Student: The target is UPF0250 protein Thpro_021183, from Pseudomonadota: MSDREQDGAETSFEFPCRFPIKVFGPAVPEFRGRVLALIREHAATVDDDAVRENLSRGGRYLSLTVTIEATDRAQLDAIYRALTACELVTMAL

The starting binder is a nanobody, numbered sequentially: QVQLVESGGGLVQPGGSLRLSCAASGIIFSYAMAGWYRQAPGKQRELVARSTSDGSTSYADSVKGRFTISRDNDKSTVYLQMNSLKPEDTAVYYCNIIWYNRALLMLQSSWGQGTQVTVSS

Predicted starting complex, target first:
Amino acid sequence: MSDREQDGAETSFEFPCRFPIKVFGPAVPEFRGRVLALIREHAATVDDDAVRENLSRGGRYLSLTVTIEATDRAQLDAIYRALTACELVTMAL
Amino acid sequence: QVQLVESGGGLVQPGGSLRLSCAASGIIFSYAMAGWYRQAPGKQRELVARSTSDGSTSYADSVKGRFTISRDNDKSTVYLQMNSLKPEDTAVYYCNIIWYNRALLMLQSSWGQGTQVTVSS
Repeated sequence: MSDREQDGAETSFEFPCRFPIKVFGPAVPEFRGRVLALIREHAATVDDDAVRENLSRGGRYLSLTVTIEATDRAQLDAIYRALTACELVTMAL
Repeated sequence: QVQLVESGGGLVQPGGSLRLSCAASGIIFSYAMAGWYRQAPGKQRELVARSTSDGSTSYADSVKGRFTISRDNDKSTVYLQMNSLKPEDTAVYYCNIIWYNRALLMLQSSWGQGTQVTVSS
């Protein structure tokens, strides 16, 4: 069967679920707030204590792990699309 | 292309133990959500255990206290340690990975081929 068919009707997505989103970007003051604003457009109840930050070894980049209670596939896809379109975000995983 | 290879299945007596392994390639495994599912003959596939990238784990009620999911990110491998095995644990066990495909801008789910676990006296 084609790889595309395997992607379309996956039963492994069980909602609601705890979903950690990892976001990378520059270590600038506005990065955290911008990322949280984007995620909160789709998951309004994300508290600051659901966020973990790590600096890169050189201190130039941050990673944020934002854990949400995901409600459906469309919500997650919308969040990733918004993060990927953000010029401060170098990568979302 | 994402590939998942399960191993470690086999025939075991009730009360015995097995350790399943699933080696992943073609993804950044450390950020993927990994899980084990099983399907007994004539039954639907069911979730057994799940491990998130941040270290959280969850288990089906029927396996709590007996099964443990773990991961080794250096080896891109997720494990299922199965203890106190019962005949009702007999099934094909499948590895599953949920990962973000940046080229397609969508979450994807990939499955292994399965490994048979048989618990009988």

Where do they meet?

Tutor: CDR1 and CDR2 rest on target strands, around F19, P20 and L93. CDR3 reaches the target's helical L76 and Y80, while the framework lies by target S12 and E14. All structures here are modelled, and all outcomes computed rather than measured. Each step alters the reference, the best design so far.

Student: What do the binder changes D54Y and R102I do?

Tutor: D54 forms a salt bridge with target R18 and touches P20; R102 lies against target M91. Computed binding goes down sharply, and no reliable pose emerges. Losing the bridge may matter, but the changes cannot be separated.

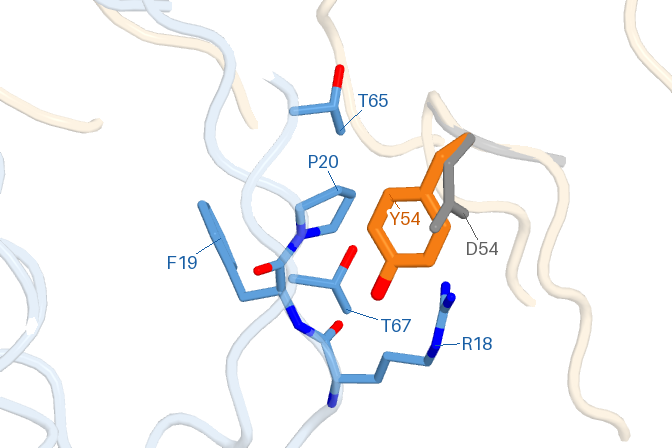
D54Y overlaid on the earlier pose near target R18 and P20, with the old side chain gray, the new orange and target residues blue. Here and below, any dashes link polar atoms that lie close in one sampled model; the text follows the consensus of the predictions, so the two can differ.

Student: And D54N with L107V?

Tutor: D54 has that bridge, and L107 sits among target F13, F19, L76 and Y80. Predicted affinity falls, with the placement uncertain. Either the missing charge or the shorter side chain could be responsible.

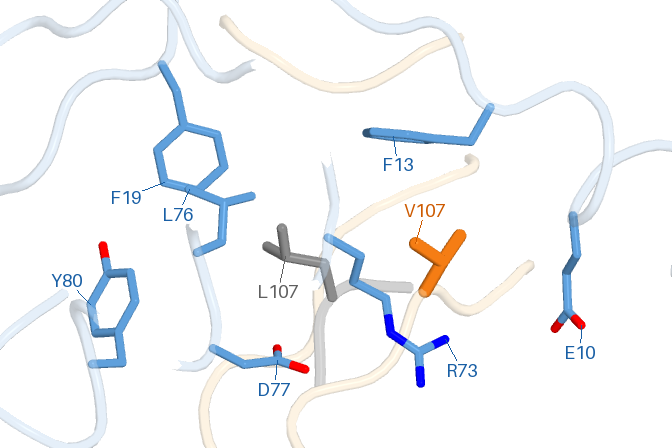
L107V near target F13, F19, L76 and Y80.

Student: What about I98Y and Y100G?

Tutor: I98 touches target S12 and F13, and Y100 meets target Y80. Predicted binding is greatly reduced. There is no dependable pose to inspect, though tyrosine may crowd position 98 while glycine removes aromatic packing.

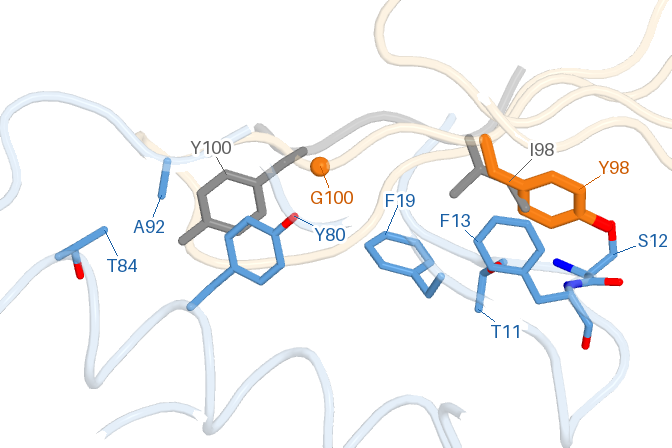
I98Y and Y100G near target S12, F13 and Y80.

Student: Suppose those positions get I98L and Y100F?

Tutor: From the same starting contacts, predicted affinity rises, making this the reference. L98 now meets target F19, and F100 keeps target Y80, so the hydroxyl seems dispensable. The binder backbone gains hydrogen bonds to target D77 and R81. Leucine's shape may seat the loop better, though neither change is isolated.

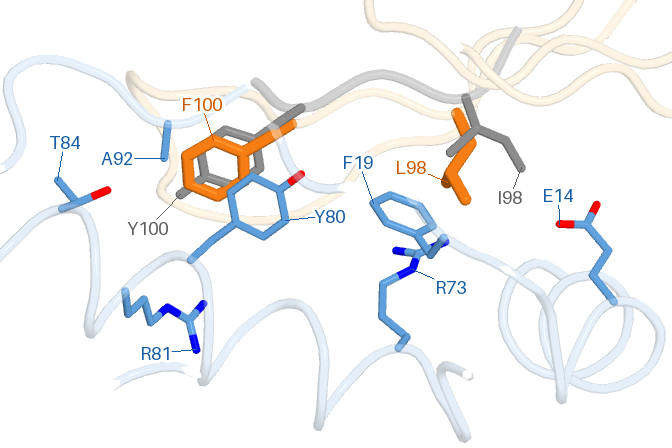
I98L and Y100F near target F19 and Y80.

Student: How does R50H fare?

Tutor: R50 now hydrogen-bonds to the backbone of target E14. The variant is predicted to bind more weakly. H50 rests against target F13 without that bond, probably lacking arginine's reach.

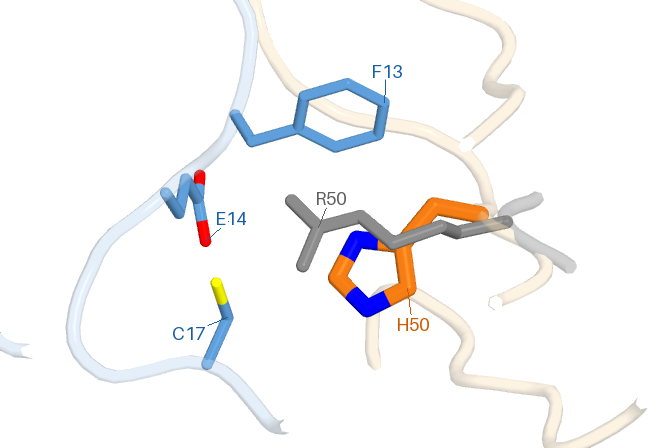
R50H near target F13, E14 and C17.

Student: And Y31W, in CDR1?

Tutor: Y31 lies across target K22, F24 and L93. Computed binding goes down steeply, leaving no convincing pose. The larger ring may not fit this strand surface.

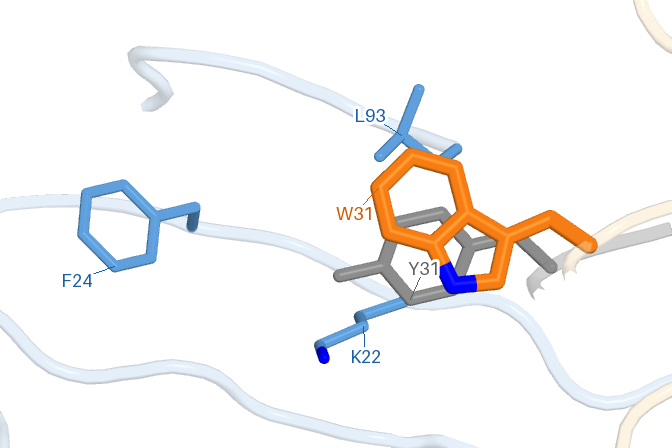
Y31W near target K22, F24 and L93.

Student: What happens with L107F?

Tutor: L107 contacts target R73 and L76, with backbone hydrogen bonds to R73 and D77. Predicted binding is greatly improved, and this becomes the reference. F107 keeps the packing and the D77 bond while also reaching target F19 and Y80. Its ring likely fills a hydrophobic space between strand and helix more completely.

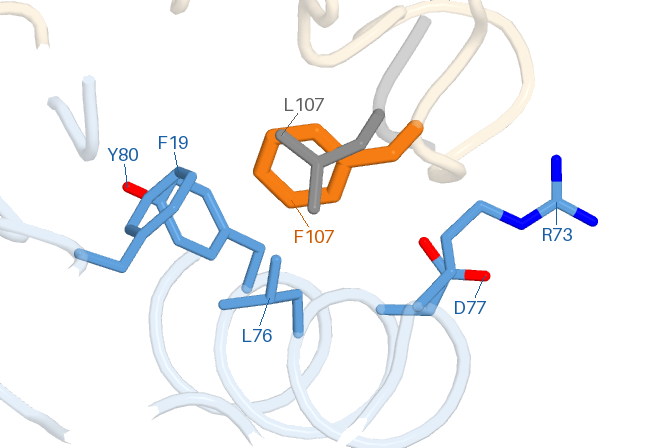
L107F near target F19, R73, L76 and Y80.

Student: And nearby S109G?

Tutor: S109 only grazes target E10. Predicted affinity falls. G109 has no lasting contact, and binder L47 loses target E14. So faint an original contact explains little; glycine may loosen the loop.

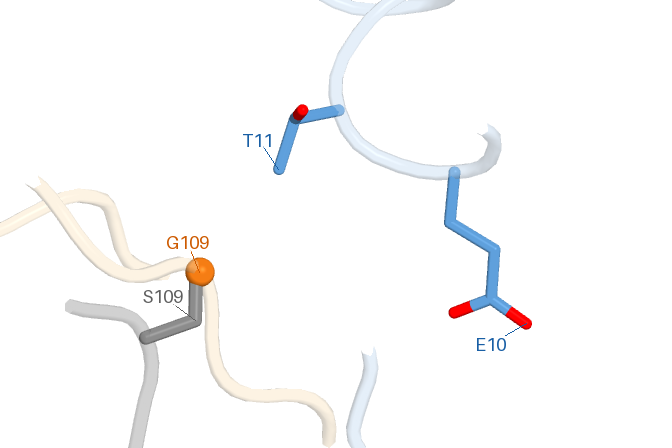
S109G near target E10 and T11.

Student: What of L105W with F107L?

Tutor: L105 touches target R81 and T84, its backbone bonding to R81, while F107 spans target F19 to Y80. The pair is far inferior by the score and cannot be placed reliably. Undoing L107F plausibly costs much, so tryptophan's own effect is unclear.

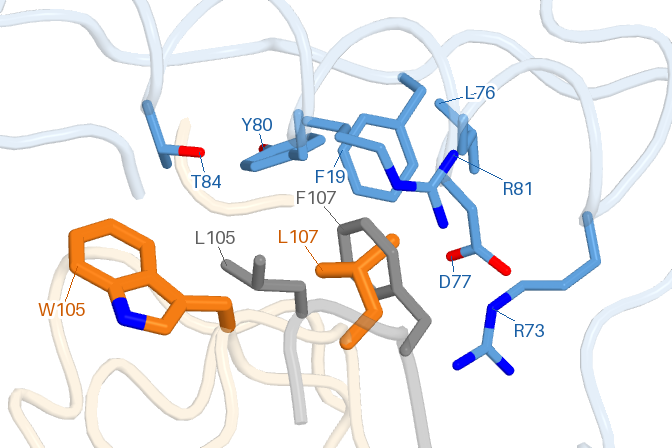
L105W and F107L near target F19, Y80, R81 and T84.

Student: How about Y31K and N96Y?

Tutor: Y31 rests on target K22 and L93, and N96 brushes target F13. Computed binding goes down. K31 retains only L93, while Y96 hydrogen-bonds to target E14. Lysine near target K22 may be repelled, but either change could be the cause.

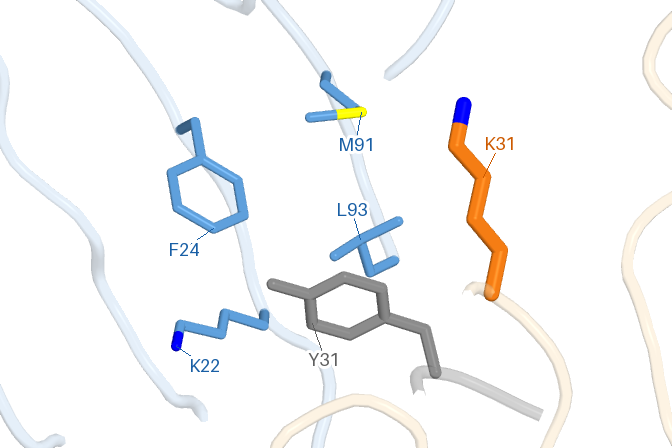
Y31K near target K22, F24 and L93.

Student: And L104F?

Tutor: L104 is at the edge of contact with target R81. Predicted binding is essentially unchanged, so the reference stays. F104 is just as peripheral, apparently offering its ring little to lean on.

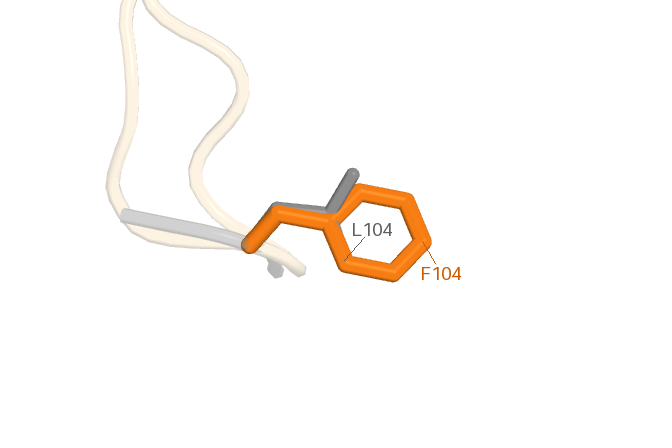
L104F, with no target residue close enough to draw.

Student: What do T52S and D54E do in CDR2?

Tutor: Both old residues touch target P20, and D54 pairs with target R18. This design is predicted to bind more tightly and becomes the reference. Both keep P20, while E54 adds target T65 and trades R18 for salt bridges with target K22 and R52. The longer acid probably reaches this basic patch more easily, though serine may contribute.

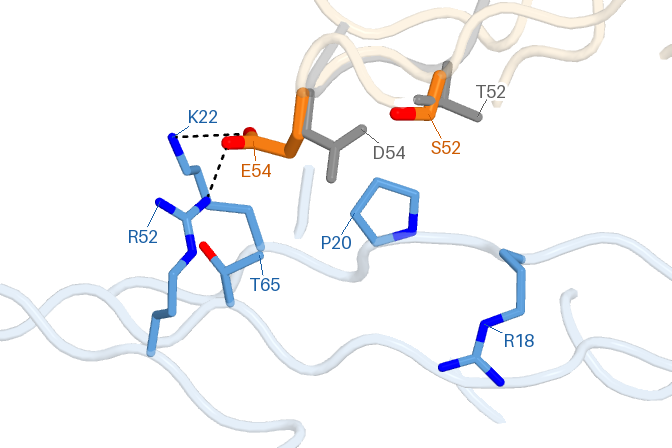
T52S and D54E near target R18, P20, K22, R52 and T65.

Student: And L98N with L105G?

Tutor: L98 nestles against target F15 and F19, and L105's backbone bonds to target R81. Predicted affinity falls a long way, with no trustworthy pose. A polar amide may suit those rings poorly, and glycine may slacken CDR3.

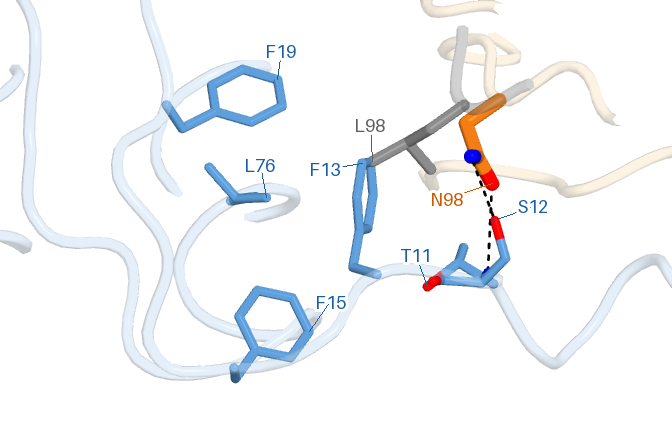
L98N near target F13, F15 and F19.

Student: What about M33I and S52W?

Tutor: M33 touches target F19, and S52 target P20. Predicted binding is reduced. Both contacts survive and W52 also reaches F19, but the binder shifts, and its Y37 and R45 lose target F13. Added bulk may force that movement.

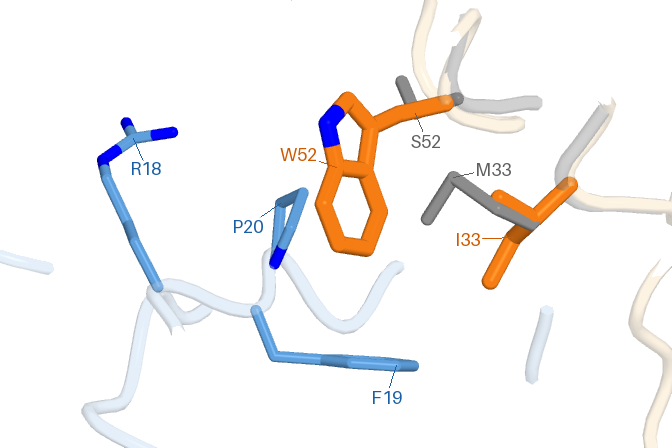
M33I and S52W near target F19 and P20, with the old binder overlaid on the new pose.

Student: How do Y31L and M106Q compare?

Tutor: Y31 now leans on target L93, while M106 skims target D77 and R81. Computed binding holds about level, and the reference stays. The replacements make the same contacts, suggesting that leucine suffices against L93 and position 106 contributes little.

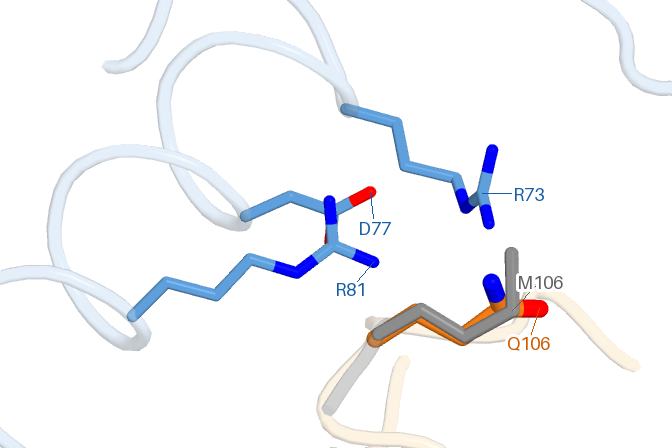
M106Q near target R73, D77 and R81.

Student: And R50V?

Tutor: R50 hydrogen-bonds to the target backbone at E14 and P16 and touches C17. Predicted affinity falls. V50 meets target F13 instead, and the binder moves, losing framework contacts with F13 and E14. As with histidine, the missing hydrogen bonding is the likely cause.

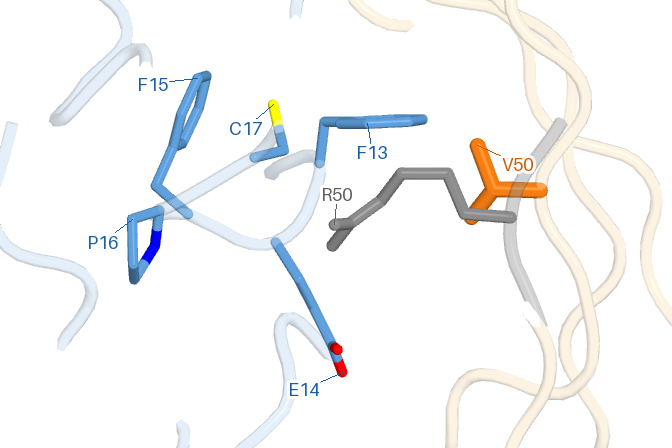
R50V near target F13, E14, P16 and C17.

Student: Which design is best overall?

Tutor: The one carrying T52S, D54E, I98L, Y100F and L107F. It has a confidently modelled interface and is predicted to bind far more tightly than the start. Its sequence is: QVQLVESGGGLVQPGGSLRLSCAASGIIFSYAMAGWYRQAPGKQRELVARSSSEGSTSYADSVKGRFTISRDNDKSTVYLQMNSLKPEDTAVYYCNILWFNRALLMFQSSWGQGTQVTVSS

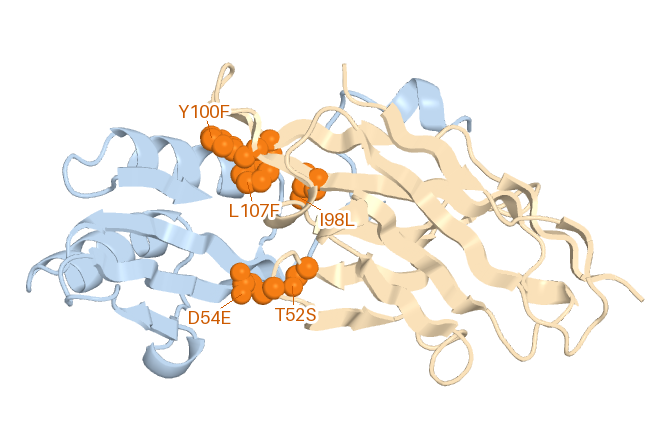
The final complex, target pale blue and binder pale orange, with side chains that differ from the start as orange spheres.

Student: What does this target want from a binder?

Tutor: The predictions favor a hydrophobic CDR3 face. Phenylalanine at 107, among target F19, L76 and Y80, is the clearest single gain. Leucine at 98 against target F15 and F19 and phenylalanine at 100 against Y80 are supported as a pair.

In CDR2, they favor long, charged side chains: arginine at 50 to reach the target backbone, and glutamate at 54 to meet target K22 and R52, alongside a small residue at binder position 52. Position 31 appears to accept tyrosine or leucine against target L93, while 104 and 106 seem tolerant.

They disfavor tryptophan at 31, histidine or valine at 50, and glycine at 109. Less certainly, because these changes come in pairs, they argue against bulk at 52, losing the acid at 54, tyrosine or asparagine at 98, and glycine at 100 or 105.